Target, a DUF357 domain-containing protein from unclassified Candidatus Bathyarchaeota (possibly a single domain of it): MNSDNEVRPLVGRYISSIELALKDLKIRDSNSTLVEHNMELVIDAVKRYLSDAKYYQEIKKEAIALTSISYAEGLLDALRIMELVDFEWQRVDKS

Starting design, a 63-residue minibinder: SLEKLREKFRKEEAKDPDDPKDSREIFEELSDALPEAESEEEAEVLINFMKAYGAAVALRQLQ

Modelled complex:
């Protein structure tokens, strides 16, 4: 028994959570141009991996989609934990 | 499909001077392992590893 059927609902929920986080995202002020630039690179990477995850979901490659969206979540959560951005994860009581 | 994603991931790692072979190998291993997970708990462990790896990459970019 493989996790493909169990993975499919997770992909959709993770994609939705990241999309909402990006919509709610507030960038905190920084006194460093270098930090702002590198933060923009990280946010751009989040958007690219989100786009990849949606593509893989569309073509029914759910494991790859989940890998991409999990990586994107890690990137974005690092920004939140470091207090470079503000948002709240839209949590469903499954985690 | 997967090759397209691998190339995008490799390009991101090439901008960061850490070892991009490690990043590609980890991504490939997780992508291959996840369909073989035998429980939701095993799948979640693999997912959490990938989240932690993404966080580490971001922290490195921000240093």
């Amino acid at each position: 028994m493989n996790s493909d059927n169990e993975v499919r609902p997770l992909v959709g929920r993770y994609i939705s959570s990241i999309e909402l986080a990006l919509k709610d995202l507030k960038i905190r002020d920084s006194n460093s141009t270098l930090v702002e630039h590198n933060m923009e690179l990280v946010i751009d990477a989040v958007k690219r991996y989100l786009s990849d995850a949606k593509y893989y979901q569309e073509i029914k490659k759910e494991a790859i989609a989940l890998t991409s969206i999990s990586y994107a979540e890690g990137l974005l959560d690092a920004l939140r934990i470091m207090e470079l951005v503000d948002f709240e994860w839209q949590r469903v009581d499954k985690s | 499909s997967l090759e397209k994603l691998r190339e995008k991931f490799r390009k991101e790692e090439a901008k960061d001077p850490d070892d991009p072979k490690d990043s590609r190998e980890i991504f490939e291993e997780l992508s291959d392992a996840l369909p073989e997970a035998e429980s939701e708990e095993e799948a979640e462990v693999l997912i959490n590893f990938m989240k932690a790896y993404g966080a580490a990459v971001a922290l490195r970019q921000l240093q």

The site is mostly helical and largely nonpolar. Binder helix 3 runs from target Tyr14 and Leu66, past Tyr71 and Gly74, to a patch around Met39, Leu79 and Met82. Binder helix 2 lies beside target Ala63 and Thr67. All structures here are computer models, and every effect on binding is predicted from them rather than measured.

## Mutant 1: p.Gly54Val

Binder Gly54, in helix 3, only grazes target Tyr71, Gly74 and Leu75. Carrying p.Gly54Val, the modelled complex appears less stable than that of the starting design, which remains the working design. No reliable binding pose emerges, probably because a branched side chain cannot fit where the helices approach so closely.

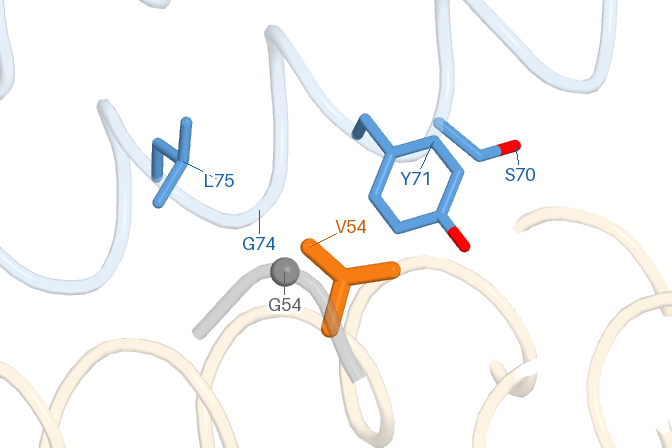
Binder p.Gly54Val with target Ser70, Tyr71, Gly74 and Leu75, showing the old residue in gray, the new in orange and the target's in blue. These views use one predicted model apiece and draw its polar contacts as dashes; the text goes by what most predictions agree on, which may be fewer bonds.

## Mutant 2: p.Glu36Leu

Binder Glu36, in helix 2, has no lasting contact with the target. Versus the working design, p.Glu36Leu is predicted to bind equally well and is not kept. Leucine finds no partner either, which likely explains the tie, although binder Gln61 stops packing against target Asn38.

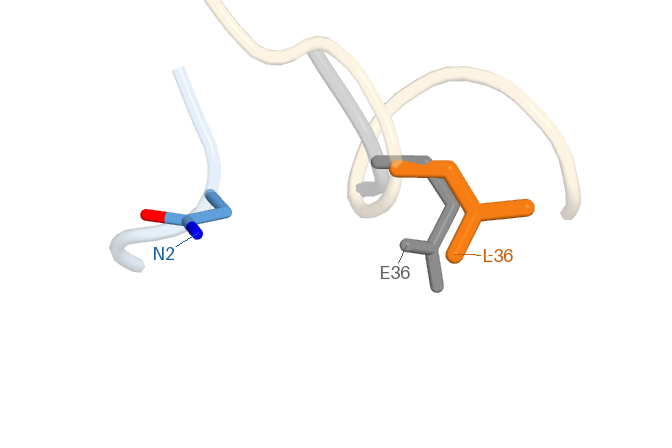
Binder p.Glu36Leu with target Asn2.

## Mutant 3: p.Leu5Asn/p.Gln61Asn

Binder Leu5, in helix 1, is outside the interface, while Gln61, in helix 3, hydrogen-bonds to target Asn38 and rests against it and Val42. Predicted binding after both replacements is on par with the working design, which stays. Binder Asn5 makes no steady contact, and Asn61 retains only a backbone hydrogen bond to target Asn38, suggesting that the glutamine side chain adds little.

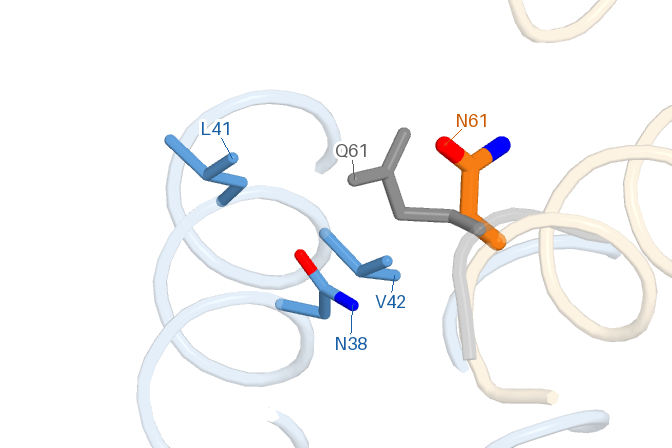
Binder p.Gln61Asn with target Asn38, Leu41 and Val42.

## Mutant 4: p.Met50Arg

Binder Met50, midway along helix 3, nestles against target Thr67, Ser70 and Tyr71. Taken on its own, p.Met50Arg is predicted to disfavor binding and is dropped. The mutant cannot be placed with confidence. Burying a charge among these neutral residues is a plausible cause.

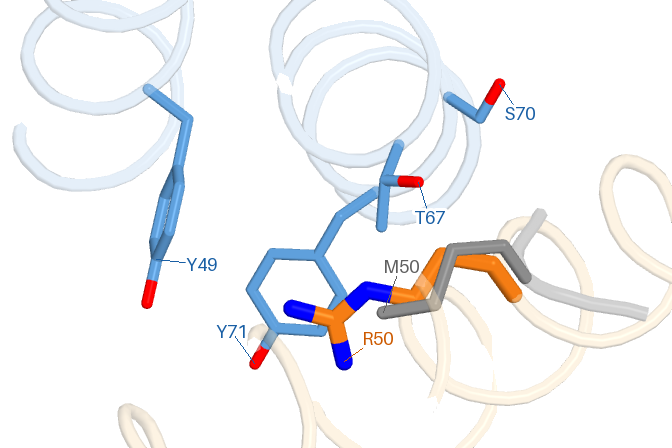
Binder p.Met50Arg with target Tyr49, Thr67, Ser70 and Tyr71.

## Mutant 5: p.Leu62Glu

Binder Leu62, at the end of helix 3, covers target Asn38, Met39, Leu79, Met82 and Leu84. Prediction places p.Leu62Glu level with the working design, so leucine stays. Glutamate reaches only target Met82 and Leu84, and binder Ala58 loses target Val42. The contacts do not explain why this thinner packing is tolerated.

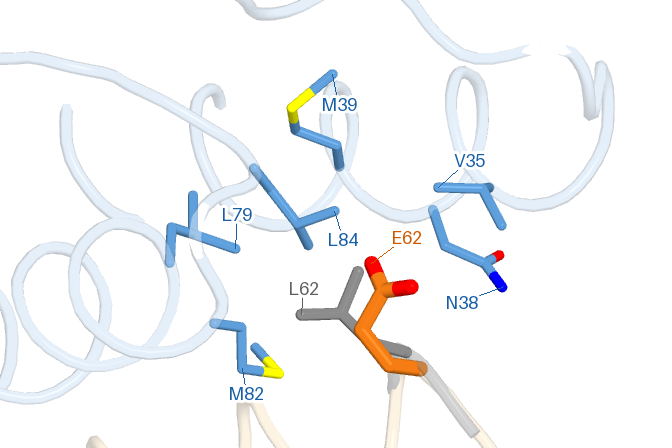
Binder p.Leu62Glu with target Asn38, Met39, Leu79, Met82 and Leu84.

## Mutant 6: p.Met50Trp/p.Gly54Tyr

Binder Met50 lies on target Thr67, Ser70 and Tyr71, and Gly54, one turn along, skims Tyr71, Gly74 and Leu75. With both replacements, the modelled complex appears less stable than the working design's, and neither is kept. No dependable pose is found. Two large rings probably crowd the interface, though their effects cannot be separated.

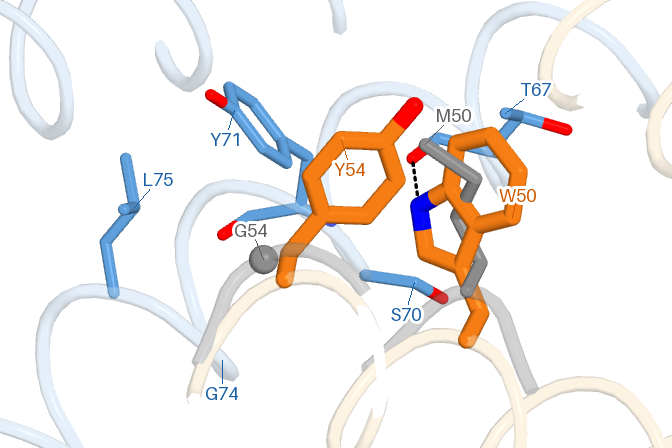
Binder p.Met50Trp/p.Gly54Tyr with target Thr67, Ser70, Tyr71, Gly74 and Leu75.

## Mutant 7: p.Phe27Thr/p.Lys51Ile

Binder Phe27, in helix 2, contacts target Thr67 and Ser68. Binder Lys51, in helix 3, lies against target Tyr14, Ser70 and Glu73, hydrogen-bonding to the tyrosine and forming a salt bridge with the glutamate. The mutant is expected to bind as well as the working design and is not adopted.

Binder Thr27 makes a backbone hydrogen bond to target Thr67 and meets Tyr71, while binder Ile51 keeps only the packing against target Ser70 and Glu73. The pose shifts, so that binder Pro20 and Ser23 hydrogen-bond to target Tyr71 and binder Lys21 touches target Arg48. These gains may offset the losses.

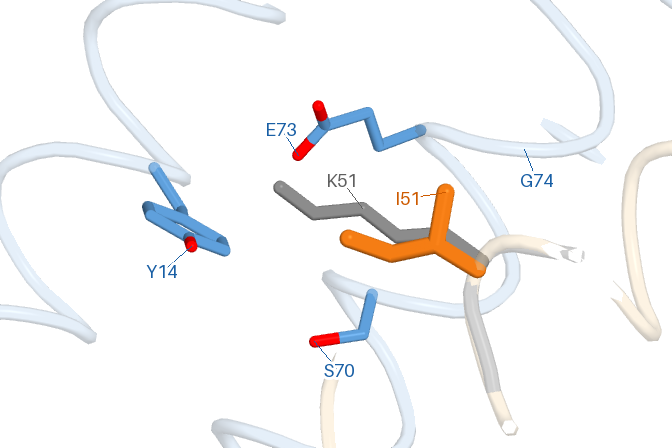
Binder p.Lys51Ile with target Tyr14, Ser70, Glu73 and Gly74.

## Mutant 8: p.Leu62Arg

Binder Leu62 sits on target Asn38 and the nonpolar patch around Leu79. Predicted binding after p.Leu62Arg is worse than that of the working design, which stands. The pose is uncertain. Since glutamate is tolerated here, arginine's length or positive sign seems a likelier cause than charge as such.

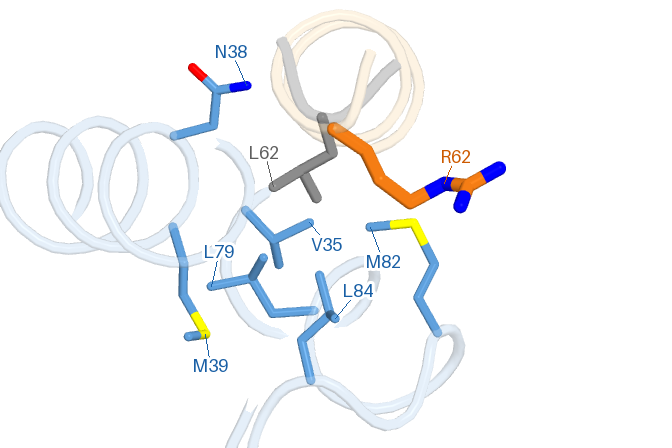
Binder p.Leu62Arg with target Asn38, Met39, Leu79, Met82 and Leu84.

## Mutant 9: p.Gly54Lys

Binder Gly54 faces target Tyr71, Gly74 and Leu75 with minimal contact. By itself, p.Gly54Lys is predicted to disfavor binding and is discarded. As with valine, no convincing pose results, which suggests too little room for either a polar or a nonpolar side chain this large.

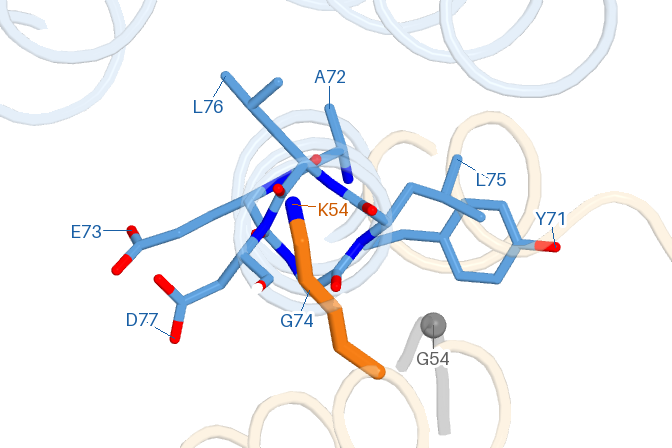
Binder p.Gly54Lys, laid onto the earlier design's pose, with target Tyr71 through Asp77.

## Mutant 10: p.Glu40Asn

Binder Glu40, early in helix 3, lies near the like charge of target Glu6. Computation puts p.Glu40Asn level with the working design, so it is not carried forward. Asparagine hydrogen-bonds to target Glu6, while binder Gln61 loses its packing against target Asn38. Water may screen the original repulsion, leaving little to gain.

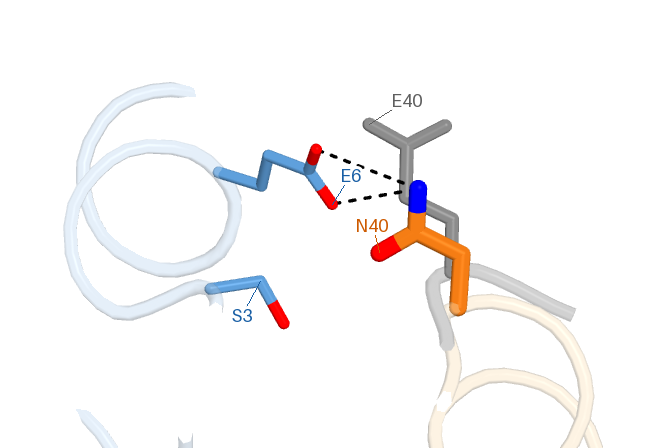
Binder p.Glu40Asn with target Ser3 and Glu6.

## Mutant 11: p.Leu30Lys

Binder Leu30, in helix 2, just brushes target Thr67. Carrying p.Leu30Lys, the modelled complex appears more stable, and this mutant becomes the working design. Lysine has no persistent partner, and packing is lost between binder Leu34, Pro35 and Lys51 and target Leu66, Ala63 and Tyr14, respectively. The contacts leave the gain unexplained.

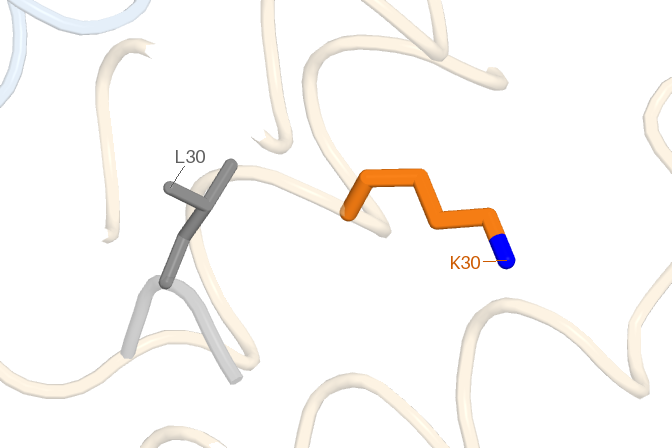
Binder p.Leu30Lys, with the old binder laid onto the new pose and no target residue near enough to draw.

## Mutant 12: p.Lys30Ile

The newly installed binder Lys30 has no steady hold on the target. Versus the working design, p.Lys30Ile is predicted to bind far better and is carried forward. Isoleucine packs against target Thr67. Binder Leu34 and Pro35 regain target Leu66 and Ala63, though binder Phe27 leaves target Ser68. Because leucine fares worse than lysine, isoleucine's shape probably matters more than hydrophobicity alone.

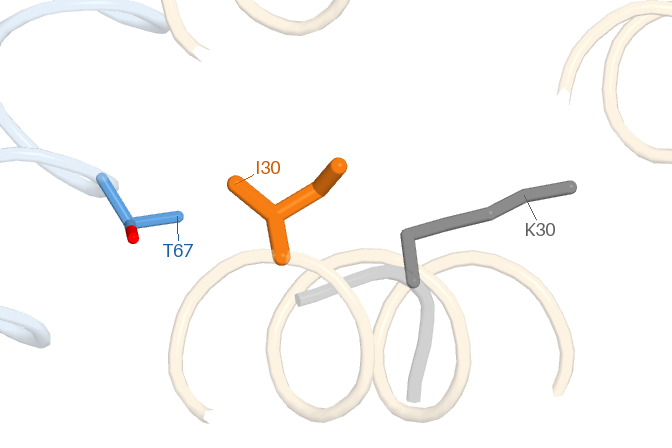
Binder p.Lys30Ile with target Thr67, the old binder laid onto the new pose.

## Mutant 13: p.Leu59Phe

Binder Leu59, late in helix 3, leans on target Ala78 and Met82. Taken alone, p.Leu59Phe appears binding-neutral in the model and is left out. Phenylalanine touches the same pair, while binder Leu62 loses target Leu79. The larger ring seems to find no additional useful surface.

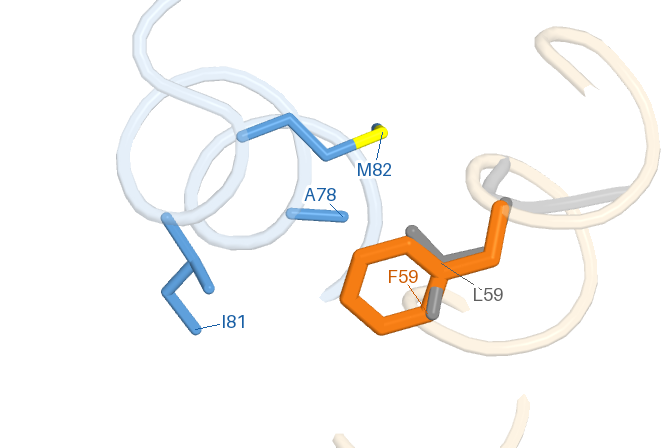
Binder p.Leu59Phe with target Ala78, Ile81 and Met82.

## Mutant 14: p.Ile47Leu/p.Leu62Tyr

In helix 3, binder Ile47 contacts target Tyr14 and Leu66, and binder Leu62 now contacts target Asn38, Met39, Val42, Leu79 and Leu84. Prediction places this mutant far below the working design, and it is dropped.

Binder Leu47 adds target Ser70, while binder Tyr62 meets target Val35, Asn38, Met82 and Leu84 and hydrogen-bonds to the Met39 backbone. Binder Glu40 gains target Leu10 and a salt bridge to Arg13, binder Lys51 trades target Ser70 for Gly74, and binder Gln61 loses a hydrogen bond to target Asn38. The rearrangement may reflect a poorer fit of helix 3, but neither replacement can be singled out.

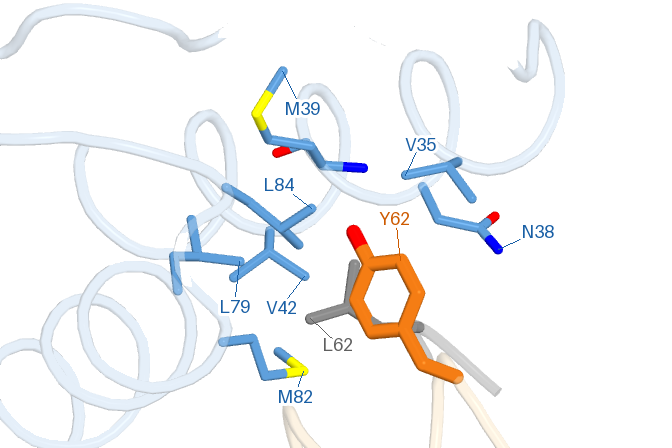
Binder p.Leu62Tyr with target Val35, Asn38, Met39, Met82 and Leu84.

## Mutant 15: p.Pro35Glu/p.Ala43Ile

Binder Pro35, in helix 2, touches target Ala63, whereas binder Ala43, in helix 3, has no regular partner. Predicted binding after both replacements is better than that of the working design, and both are kept. Binder Glu35 retains target Ala63 and adds a backbone hydrogen bond to Ser3, and binder Ile43 reaches target Glu6 and Val7. This wider grip may outweigh the renewed closeness of binder Glu40 to target Glu6, though each replacement's share is unknown.

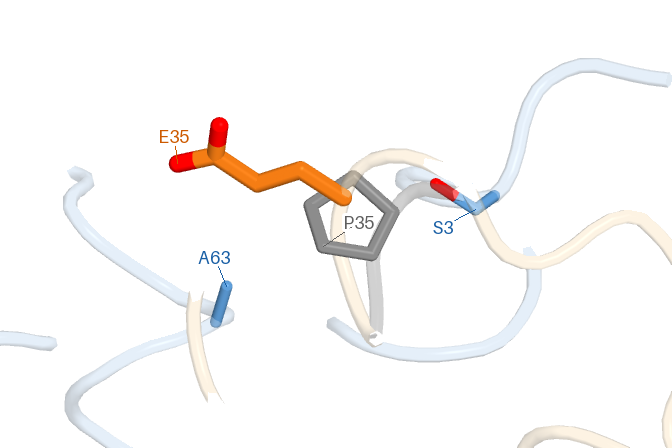
Binder p.Pro35Glu with target Ser3 and Ala63.

## Mutant 16: p.Leu62Ile

Binder Leu62 now rests on target Asn38, Met39, Leu79 and Leu84. Carrying p.Leu62Ile, the modelled complex appears as stable as the working design's, so leucine remains. Isoleucine keeps these partners and adds target Met82, suggesting that the two isomers fill the patch comparably.

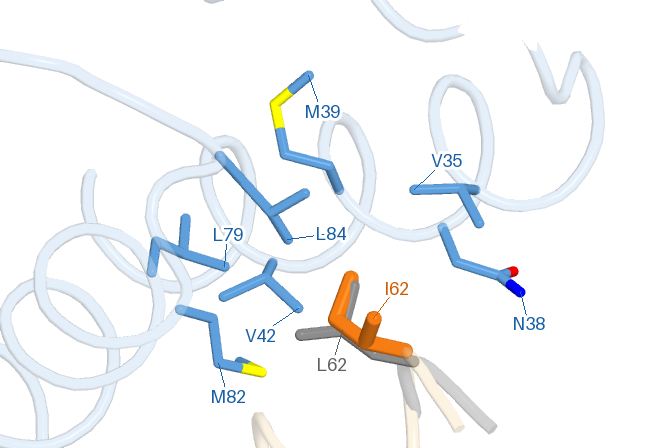
Binder p.Leu62Ile with target Asn38, Met39, Leu79, Met82 and Leu84.

## The resulting design

The best design carries p.Leu30Ile/p.Pro35Glu/p.Ala43Ile, has a confidently modelled interface, and is predicted to bind far better than the start.

Final sequence: SLEKLREKFRKEEAKDPDDPKDSREIFEEISDALEEAESEEEIEVLINFMKAYGAAVALRQLQ

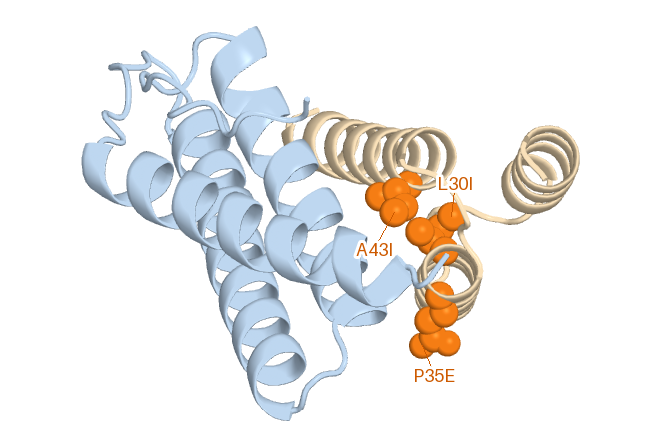
The whole final complex, with the target pale blue, the binder pale orange and the side chains changed from the start as orange spheres.

The predictions favor a largely nonpolar face on binder helix 3, where Ile47, Met50, Tyr53, Val57, Ala58 and Leu62 supply much of the packing. They favor keeping binder Gly54 tiny and Met50 neutral and flexible. On binder helix 2, they strongly prefer isoleucine at 30, against target Thr67. Binder Glu35 and Ile43 are favored as a pair, extending contact onto the target's first helix.

Binder position 62 accepts leucine, isoleucine or glutamate in these models, while a larger ring at 59, leucine at 36 or asparagine at 40 brings no gain. The predictions argue against valine or lysine at binder position 54, arginine at 50 or 62, and the combinations p.Met50Trp/p.Gly54Tyr and, especially, p.Ile47Leu/p.Leu62Tyr.